# Designing a minibinder against bacterial arsenate reductase

This site on bacterial arsenate reductase poses a problem of mixed chemistry. A helix and its neighboring strand and loops place nonpolar side chains among charged and polar ones, so a binder must cover the former without leaving the latter cut off from water and unpaired.

Target sequence: MGLKIYHNPRCSKSRQALVILTEAGVDFDIVEYLKTGLSIGELEDLATKIGGDVRAMMRAGEGIYKELQLENESDDTALIKAMAENPILLERPLVSDGKMALVCRPPELAERFFD

The starting binder, a helical protein of 70 residues: GEEDDDENEKEEERIIRRRARRLLRILPRMMKDGDDPDKIRKFAERVYVIAAETGDEEAFRAFLRIAEAQ

Structure prediction before any mutation:
């Protein structure tokens, strides 16, 4: 049930969301998904929490997205597999808890996880 | 996107550094007020991560001085 931020230290919006959560004083875990990778199960869980739209948590502008022709892919399982194999495809920052996940662009959307 | 614009990144980085420095000032107060030690440790770890990511050497040294005082 824990609050998590899927964090890319090289992304300014991801760093801003990290600051927001830290300022709030809430307990949360940092997932540096580019270092740890993302399992199929974890990605399926995030897809459910974000409302079922896998593309809502994908970076369509990444070169690998075009190389794999993911804009033409109709199978969500294939999209999830592509993200597990290419973690850079995850849109960040993404914040989740036990009930929901949200791509926090702008970073202030992280505020929805606390008062 | 907006996160890759060099001019926007400089402004955002400056804002992040300022906020990180403000967070550093909260840490000694938490210790003095007798907050939960696990909460203090996690907060300090988060501030450390933020300072390291910004490359703010002065903020990083300030963090180390606070940690040394413990």

All structures here are generated by a model, and all outcomes are computed from them rather than measured. Each round modifies the current lead, the best design so far. Residues belong to the binder unless marked as the target's.

## Round 1: R22S and E53V

R22S with E53V is predicted to destabilize the complex greatly. Arg22, on helix 1, only grazes target Glu23, while Glu53, on helix 2, hydrogen-bonds to target His7 and rests against target Pro9. Valine cannot make that bond, a plausible cost, although the variant has no reliable pose to inspect.

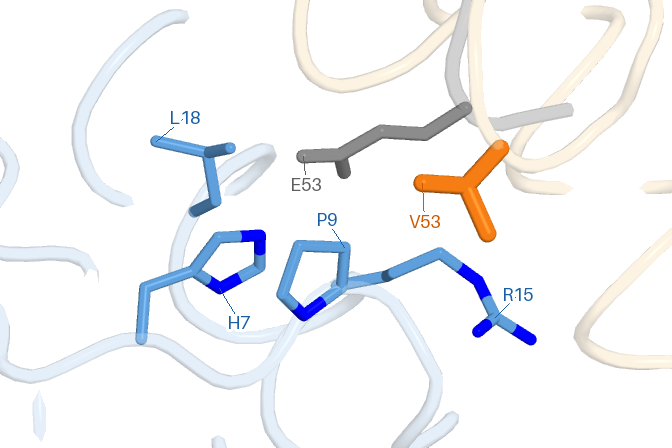
E53V near target His7, Pro9, Arg15 and Leu18, with the old side chain gray, the new one orange and target residues blue. Here and below, any dashes link polar atoms that lie close in one sampled model; a bond that most other predictions lack is treated as absent in the text.

## Round 2: E9A and I50M

E9A and I50M give a far poorer predicted binder, which cannot be placed with confidence. Glu9 has no steady contact, but Ile50, on helix 2, covers target Leu18, Val19 and Thr22. This largely nonpolar patch may suit a compact, branched side chain better than flexible methionine.

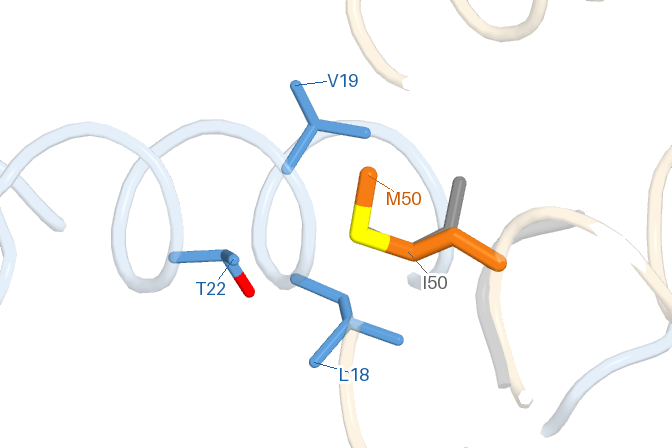
I50M beside target Leu18, Val19 and Thr22.

## Round 3: D5E, R46K and E53D

Together, D5E, R46K and E53D are computed to be favorable, and the variant becomes the current lead. Lys46 preserves arginine's packing against target Thr22, Phe28 and Ile30 and its hydrogen bond to the target's Phe28 backbone. The shorter Asp53 still bonds to target His7 and now meets target Arg15, though it sits near the like charge of target Glu32. Val49 gains contact with target Ile30, while position 5 still has no steady partner.

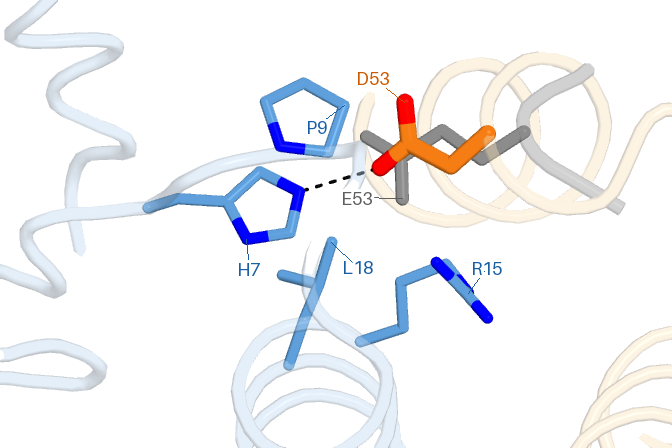
E53D among target His7, Pro9, Arg15 and Leu18.

## Round 4: L23R and K42N

L23R plus K42N is predicted to be very harmful. In the current lead, Leu23 on helix 1 lies against target Thr22 and Glu23, and Lys42 on helix 2 forms a salt bridge with target Asp27. No dependable pose emerges, perhaps because one change adds charge at a packing position and the other removes it from an ion pair.

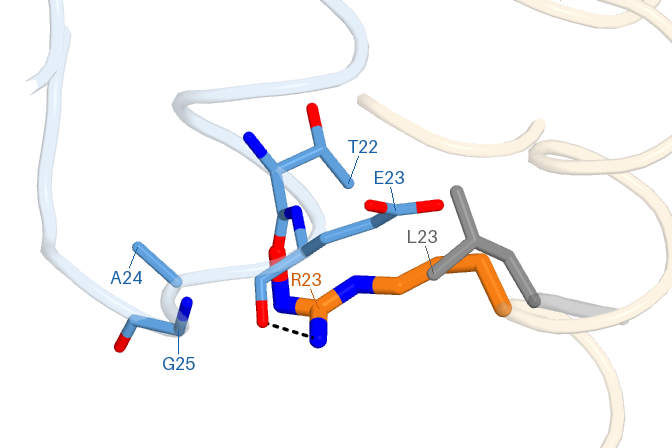
L23R beside target Thr22, Glu23, Ala24 and Gly25.

## Round 5: E12T, I16T and R19K

E12T, I16T and R19K, all on helix 1, are computed to be strongly unfavorable. Thr12 loses glutamate's hydrogen bonds to target Ser12 and Gln16, and position 16 shifts from target Arg15 and Gln16 to target Val19. Lys19 lacks arginine's salt bridge to target Glu23. Arg22 takes up that pairing, apparently without making good the losses.

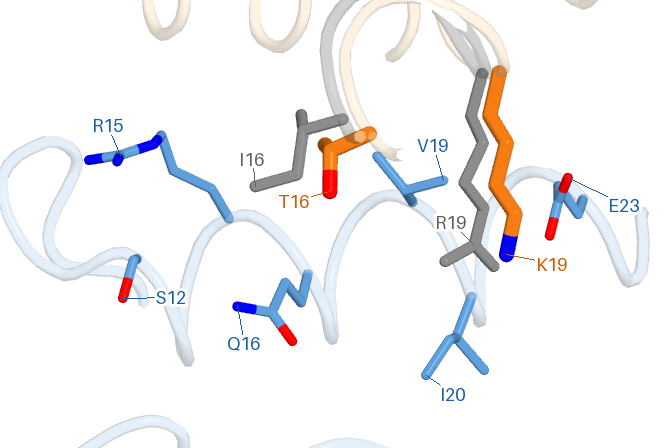
I16T and R19K with target Arg15, Gln16, Val19 and Glu23.

## Round 6: E13M, V47I and D53L

With E13M, V47I and D53L, the design is a much poorer predicted binder. Met13 trades a salt bridge with target Arg15 for packing, though Glu9 picks up the bridge, and position 47 still only brushes target Thr22. Leu53 keeps contact with target Pro9 and Arg15 but loses the bond to target His7, suggesting that packing alone is insufficient there.

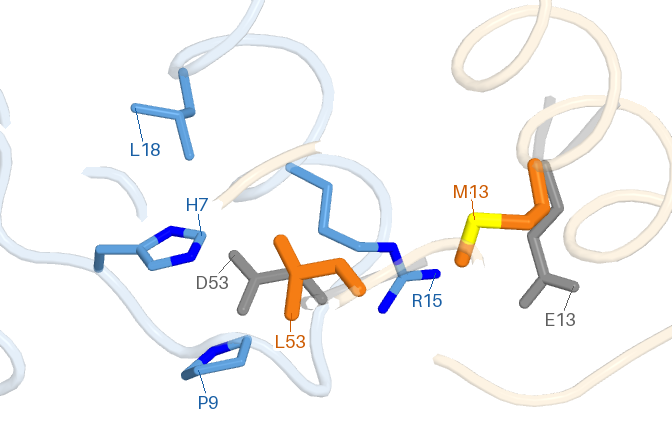
D53L and E13M near target His7, Pro9 and Arg15.

## Round 7: F43V and K46V

F43V and K46V are predicted to destabilize the complex severely, leaving its arrangement uncertain. Phe43 and Lys46 both meet target Thr22 from helix 2. Valines probably fall short of that surface, and their side chains cannot bond to the target's Phe28 backbone.

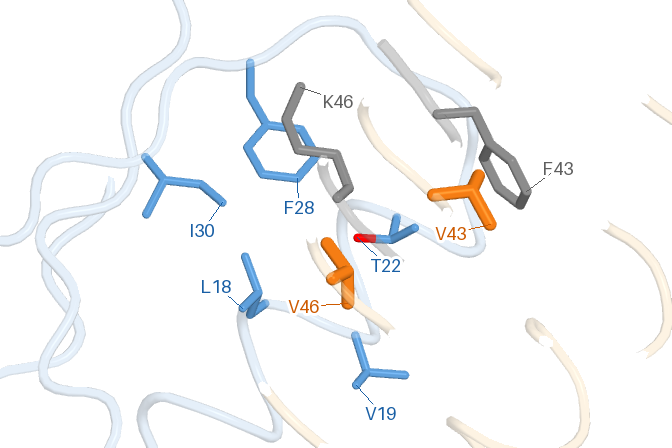
K46V and F43V facing target Thr22, Phe28 and Ile30.

## Round 8: I16Y and L23K

I16Y with L23K is computed to be highly unfavorable. Ile16 normally rests on target Arg15 and Gln16, and Leu23 on target Thr22 and Glu23. A bulky ring and a charged amine may fit these places badly, but no trustworthy pose is available to confirm it.

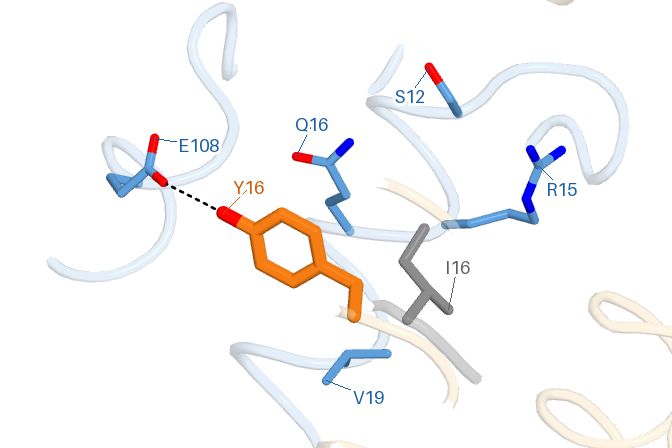
I16Y near target Ser12, Arg15, Gln16 and Val19.

## Round 9: T54L and F60I

T54L and F60I are predicted to be helpful, and both carry forward. Position 54 only skims target Arg15 before and after, and position 60, on helix 3, has no steady target contact. The hydrogen bond to target Ser12 passes from Glu12 to Glu13, and Ile16 exchanges target Arg15 for target Val19. These contacts do not clearly explain the gain.

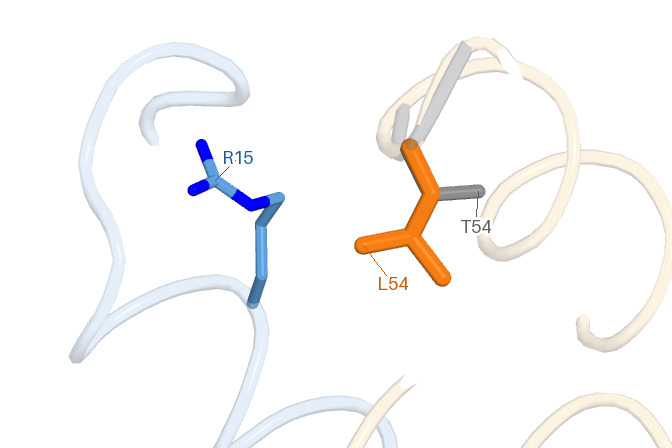
T54L beside target Arg15.

## Round 10: L23M and F43Y

L23M and F43Y make a far poorer predicted binder. Met23 retains target Thr22 and Glu23 and adds target Val19, while Tyr43 stays on target Thr22. The contacts leave the loss unexplained: touching more residues need not mean fitting better.

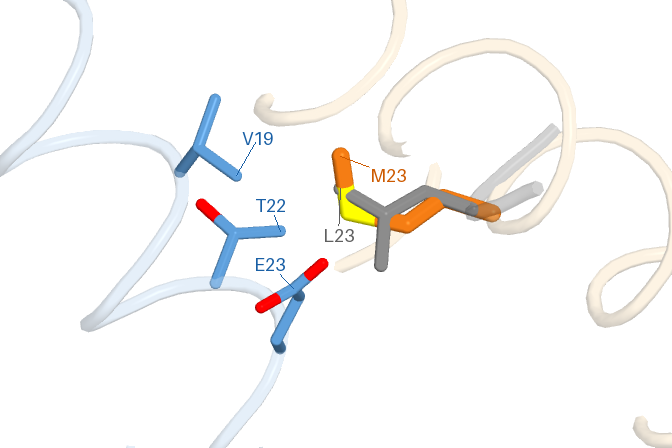
L23M with target Val19, Thr22 and Glu23.

## Round 11: I16V, R19L and L54E

The combination of I16V, R19L and L54E is predicted to be very harmful. Val16 meets target Arg15 in place of target Val19, and Leu19 keeps its packing but forfeits the salt bridge to target Glu23. New bridges, from Glu54 to target Arg15 and from Glu12 to target Lys13, do not rescue the design. As in round 5, losing Arg19 may matter.

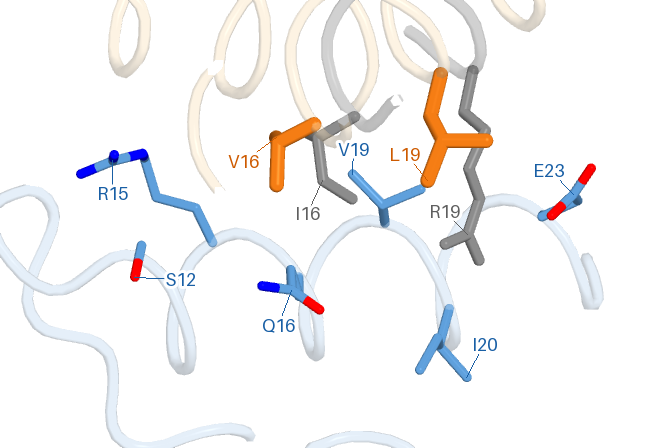
I16V and R19L along target Arg15, Gln16, Val19 and Glu23.

## Round 12: L23N, F43W and D53G

L23N, F43W and D53G are predicted to destabilize the complex sharply, and no convincing pose results. Leu23 and Phe43, both against target Thr22, become polar and bulkier respectively, while glycine removes the side chain that bonds to target His7. Any of these could contribute.

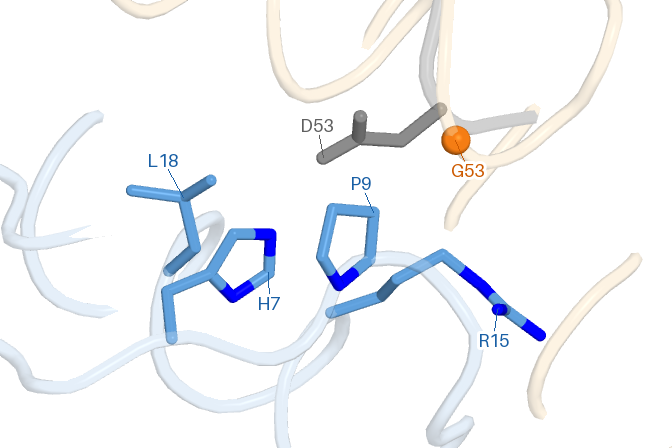
D53G near target His7, Pro9, Arg15 and Leu18.

## Round 13: I16L and K42R

I16L and K42R are predicted to stabilize the complex, and both enter the current lead. Leu16 spans target Arg15 as well as target Gln16 and Val19. Arg42 keeps the bridge to target Asp27 and adds a bridge to target Asp29 and a hydrogen bond to the target's Phe28 backbone, as suits its broad guanidinium group. These gains seem to outweigh Glu13's lost bond to target Ser12.

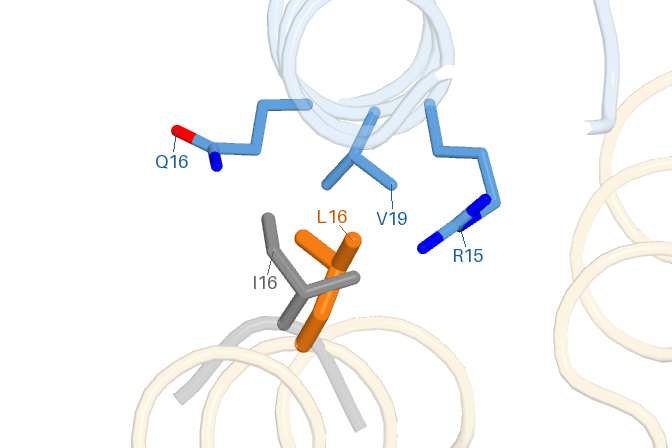
I16L against target Arg15, Gln16 and Val19.

## Round 14: L23I and R42N

L23I with R42N is computed to be strongly unfavorable. Ile23 keeps leucine's partners, but short, neutral Asn42 hardly reaches target Asp27 and gives up the salt bridges and backbone bond. That is the likelier cause, although isoleucine's different branching may also cost something.

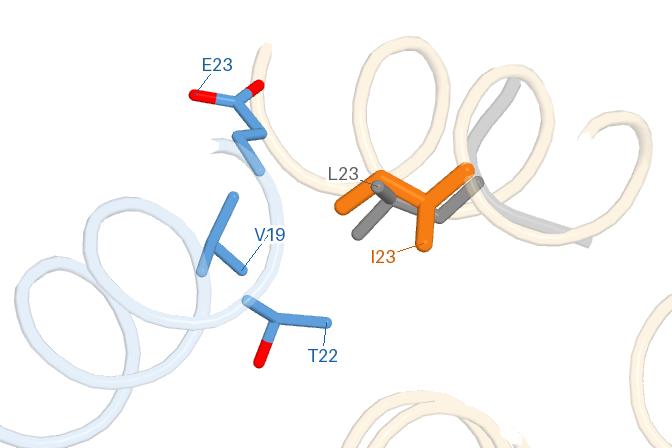
L23I beside target Val19, Thr22 and Glu23.

## Round 15: L16F, R42W and K46N

L16F, R42W and K46N yield a much poorer predicted binder with no settled placement. The changes strip the positive groups from the positions facing target Asp27, Phe28 and Asp29, and phenylalanine may crowd the spot that Leu16 occupies on the target helix.

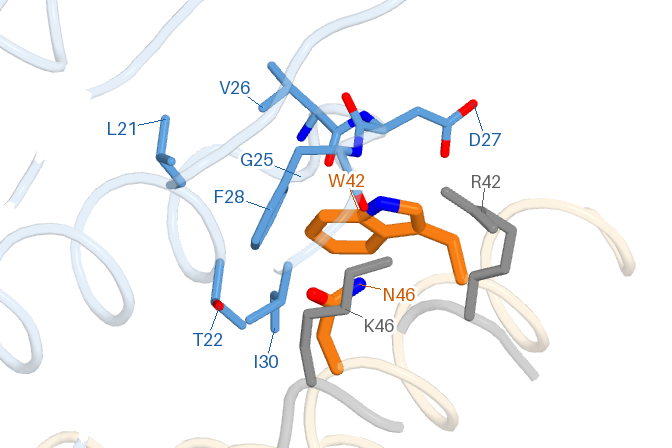
R42W and K46N near target Thr22, Asp27, Phe28 and Ile30.

## Round 16: R42K, K46E and D53G

R42K, K46E and D53G are predicted to be harmful, though less so than the preceding set. Lys42 preserves the salt bridges and backbone bond. Glu46, however, loses target Ile30 and the bond to the target's Phe28 backbone, and Gly53 loses target His7. New packing by Val49 on target Leu18 and by Leu54 on target Arg15 may soften the damage.

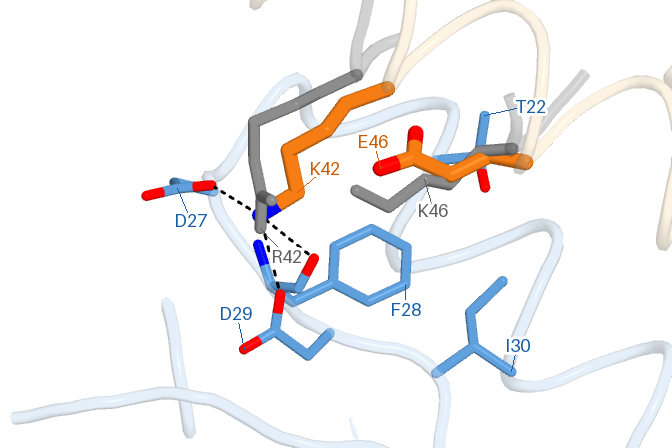
K46E and R42K facing target Asp27, Phe28, Asp29 and Ile30.

## Round 17: R17I, A20G and D53N

R17I, A20G and D53N produce a better predicted binder, which becomes the current lead. Positions 17 and 20, on helix 1, have no steady target contact before or after. Asn53 keeps the bond to target His7 and the packing on target Pro9 and Arg15, without placing a negative charge near target Glu32. Relief of that repulsion is a reasonable explanation, though D53N is not tested alone.

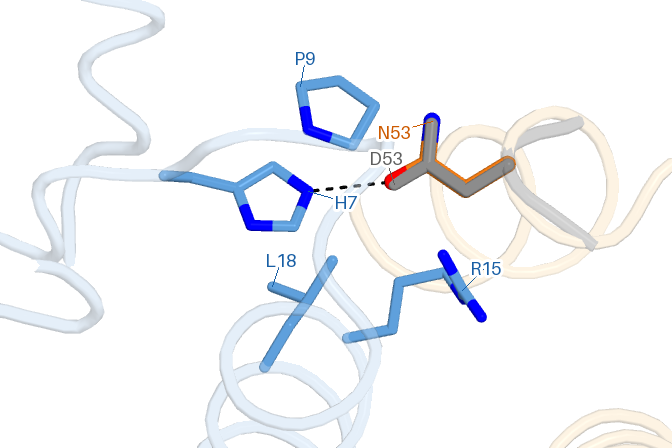
D53N among target His7, Pro9, Arg15 and Leu18.

## Round 18: L16Q, L23Y and F43L

L16Q, L23Y and F43L are computed to be very unfavorable, and the pose is unreliable. All replace nonpolar residues lying along the target helix between its Arg15 and Glu23. Added polarity at 16, extra bulk at 23 and a missing ring at 43 could each spoil that fit.

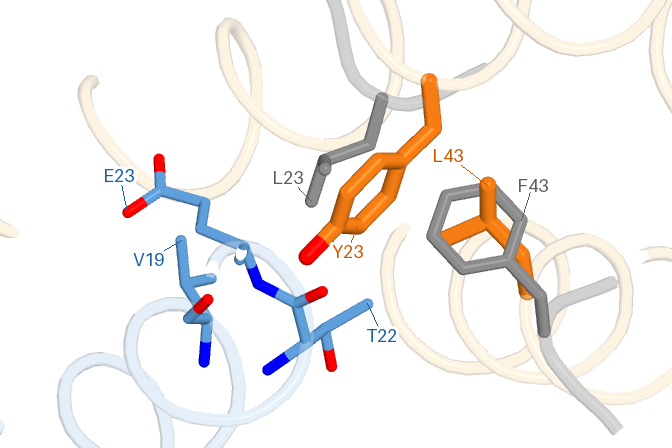
L23Y and F43L, laid onto the earlier design's pose, with target Val19, Thr22 and Glu23.

## What this target wants from a binder

The best design comes from round 17 and is a far better predicted binder than the start, with a confidently modelled interface. It carries D5E, I16L, R17I, A20G, K42R, R46K, E53N, T54L and F60I.

Final sequence: GEEDEDENEKEEERILIRRGRRLLRILPRMMKDGDDPDKIRRFAEKVYVIAANLGDEEAIRAFLRIAEAQ

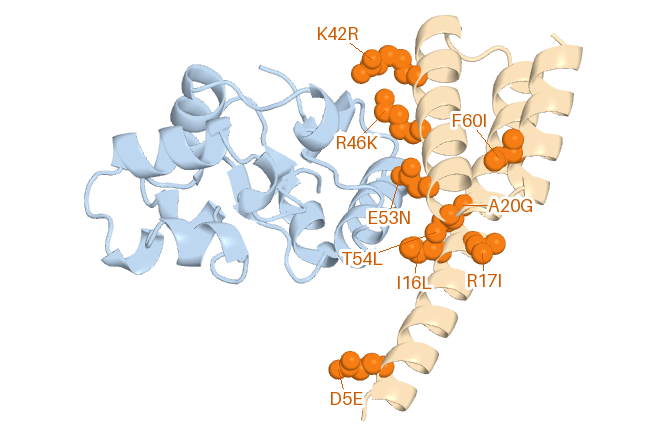
The whole final complex, with the target pale blue, the binder pale orange and side chains that differ from the start as orange spheres.

Because the changes always come in groups, preferences at single positions are inferences. The predictions favor a nonpolar center against the target helix: Leu16 over target Arg15, Gln16 and Val19, with Leu23, Phe43 and Ile50 around target Thr22. Nearby, Val49 covers target Ile30.

Around this center, they favor matched polar groups. Arg19 and Arg22 pair with target Glu23, and Arg42 with target Asp27 and Asp29. Position 46 suits a long, positive side chain that can pack while bonding to the target's Phe28 backbone. Position 53 suits a hydrogen-bonding partner for target His7, preferably a neutral one such as asparagine.

The predictions argue against replacing Leu23 or Phe43, even conservatively, and against small, polar or aromatic residues at 16. They also disfavor losing the positive charge at 19, 42 or 46, or putting a side chain that cannot hydrogen-bond at 53.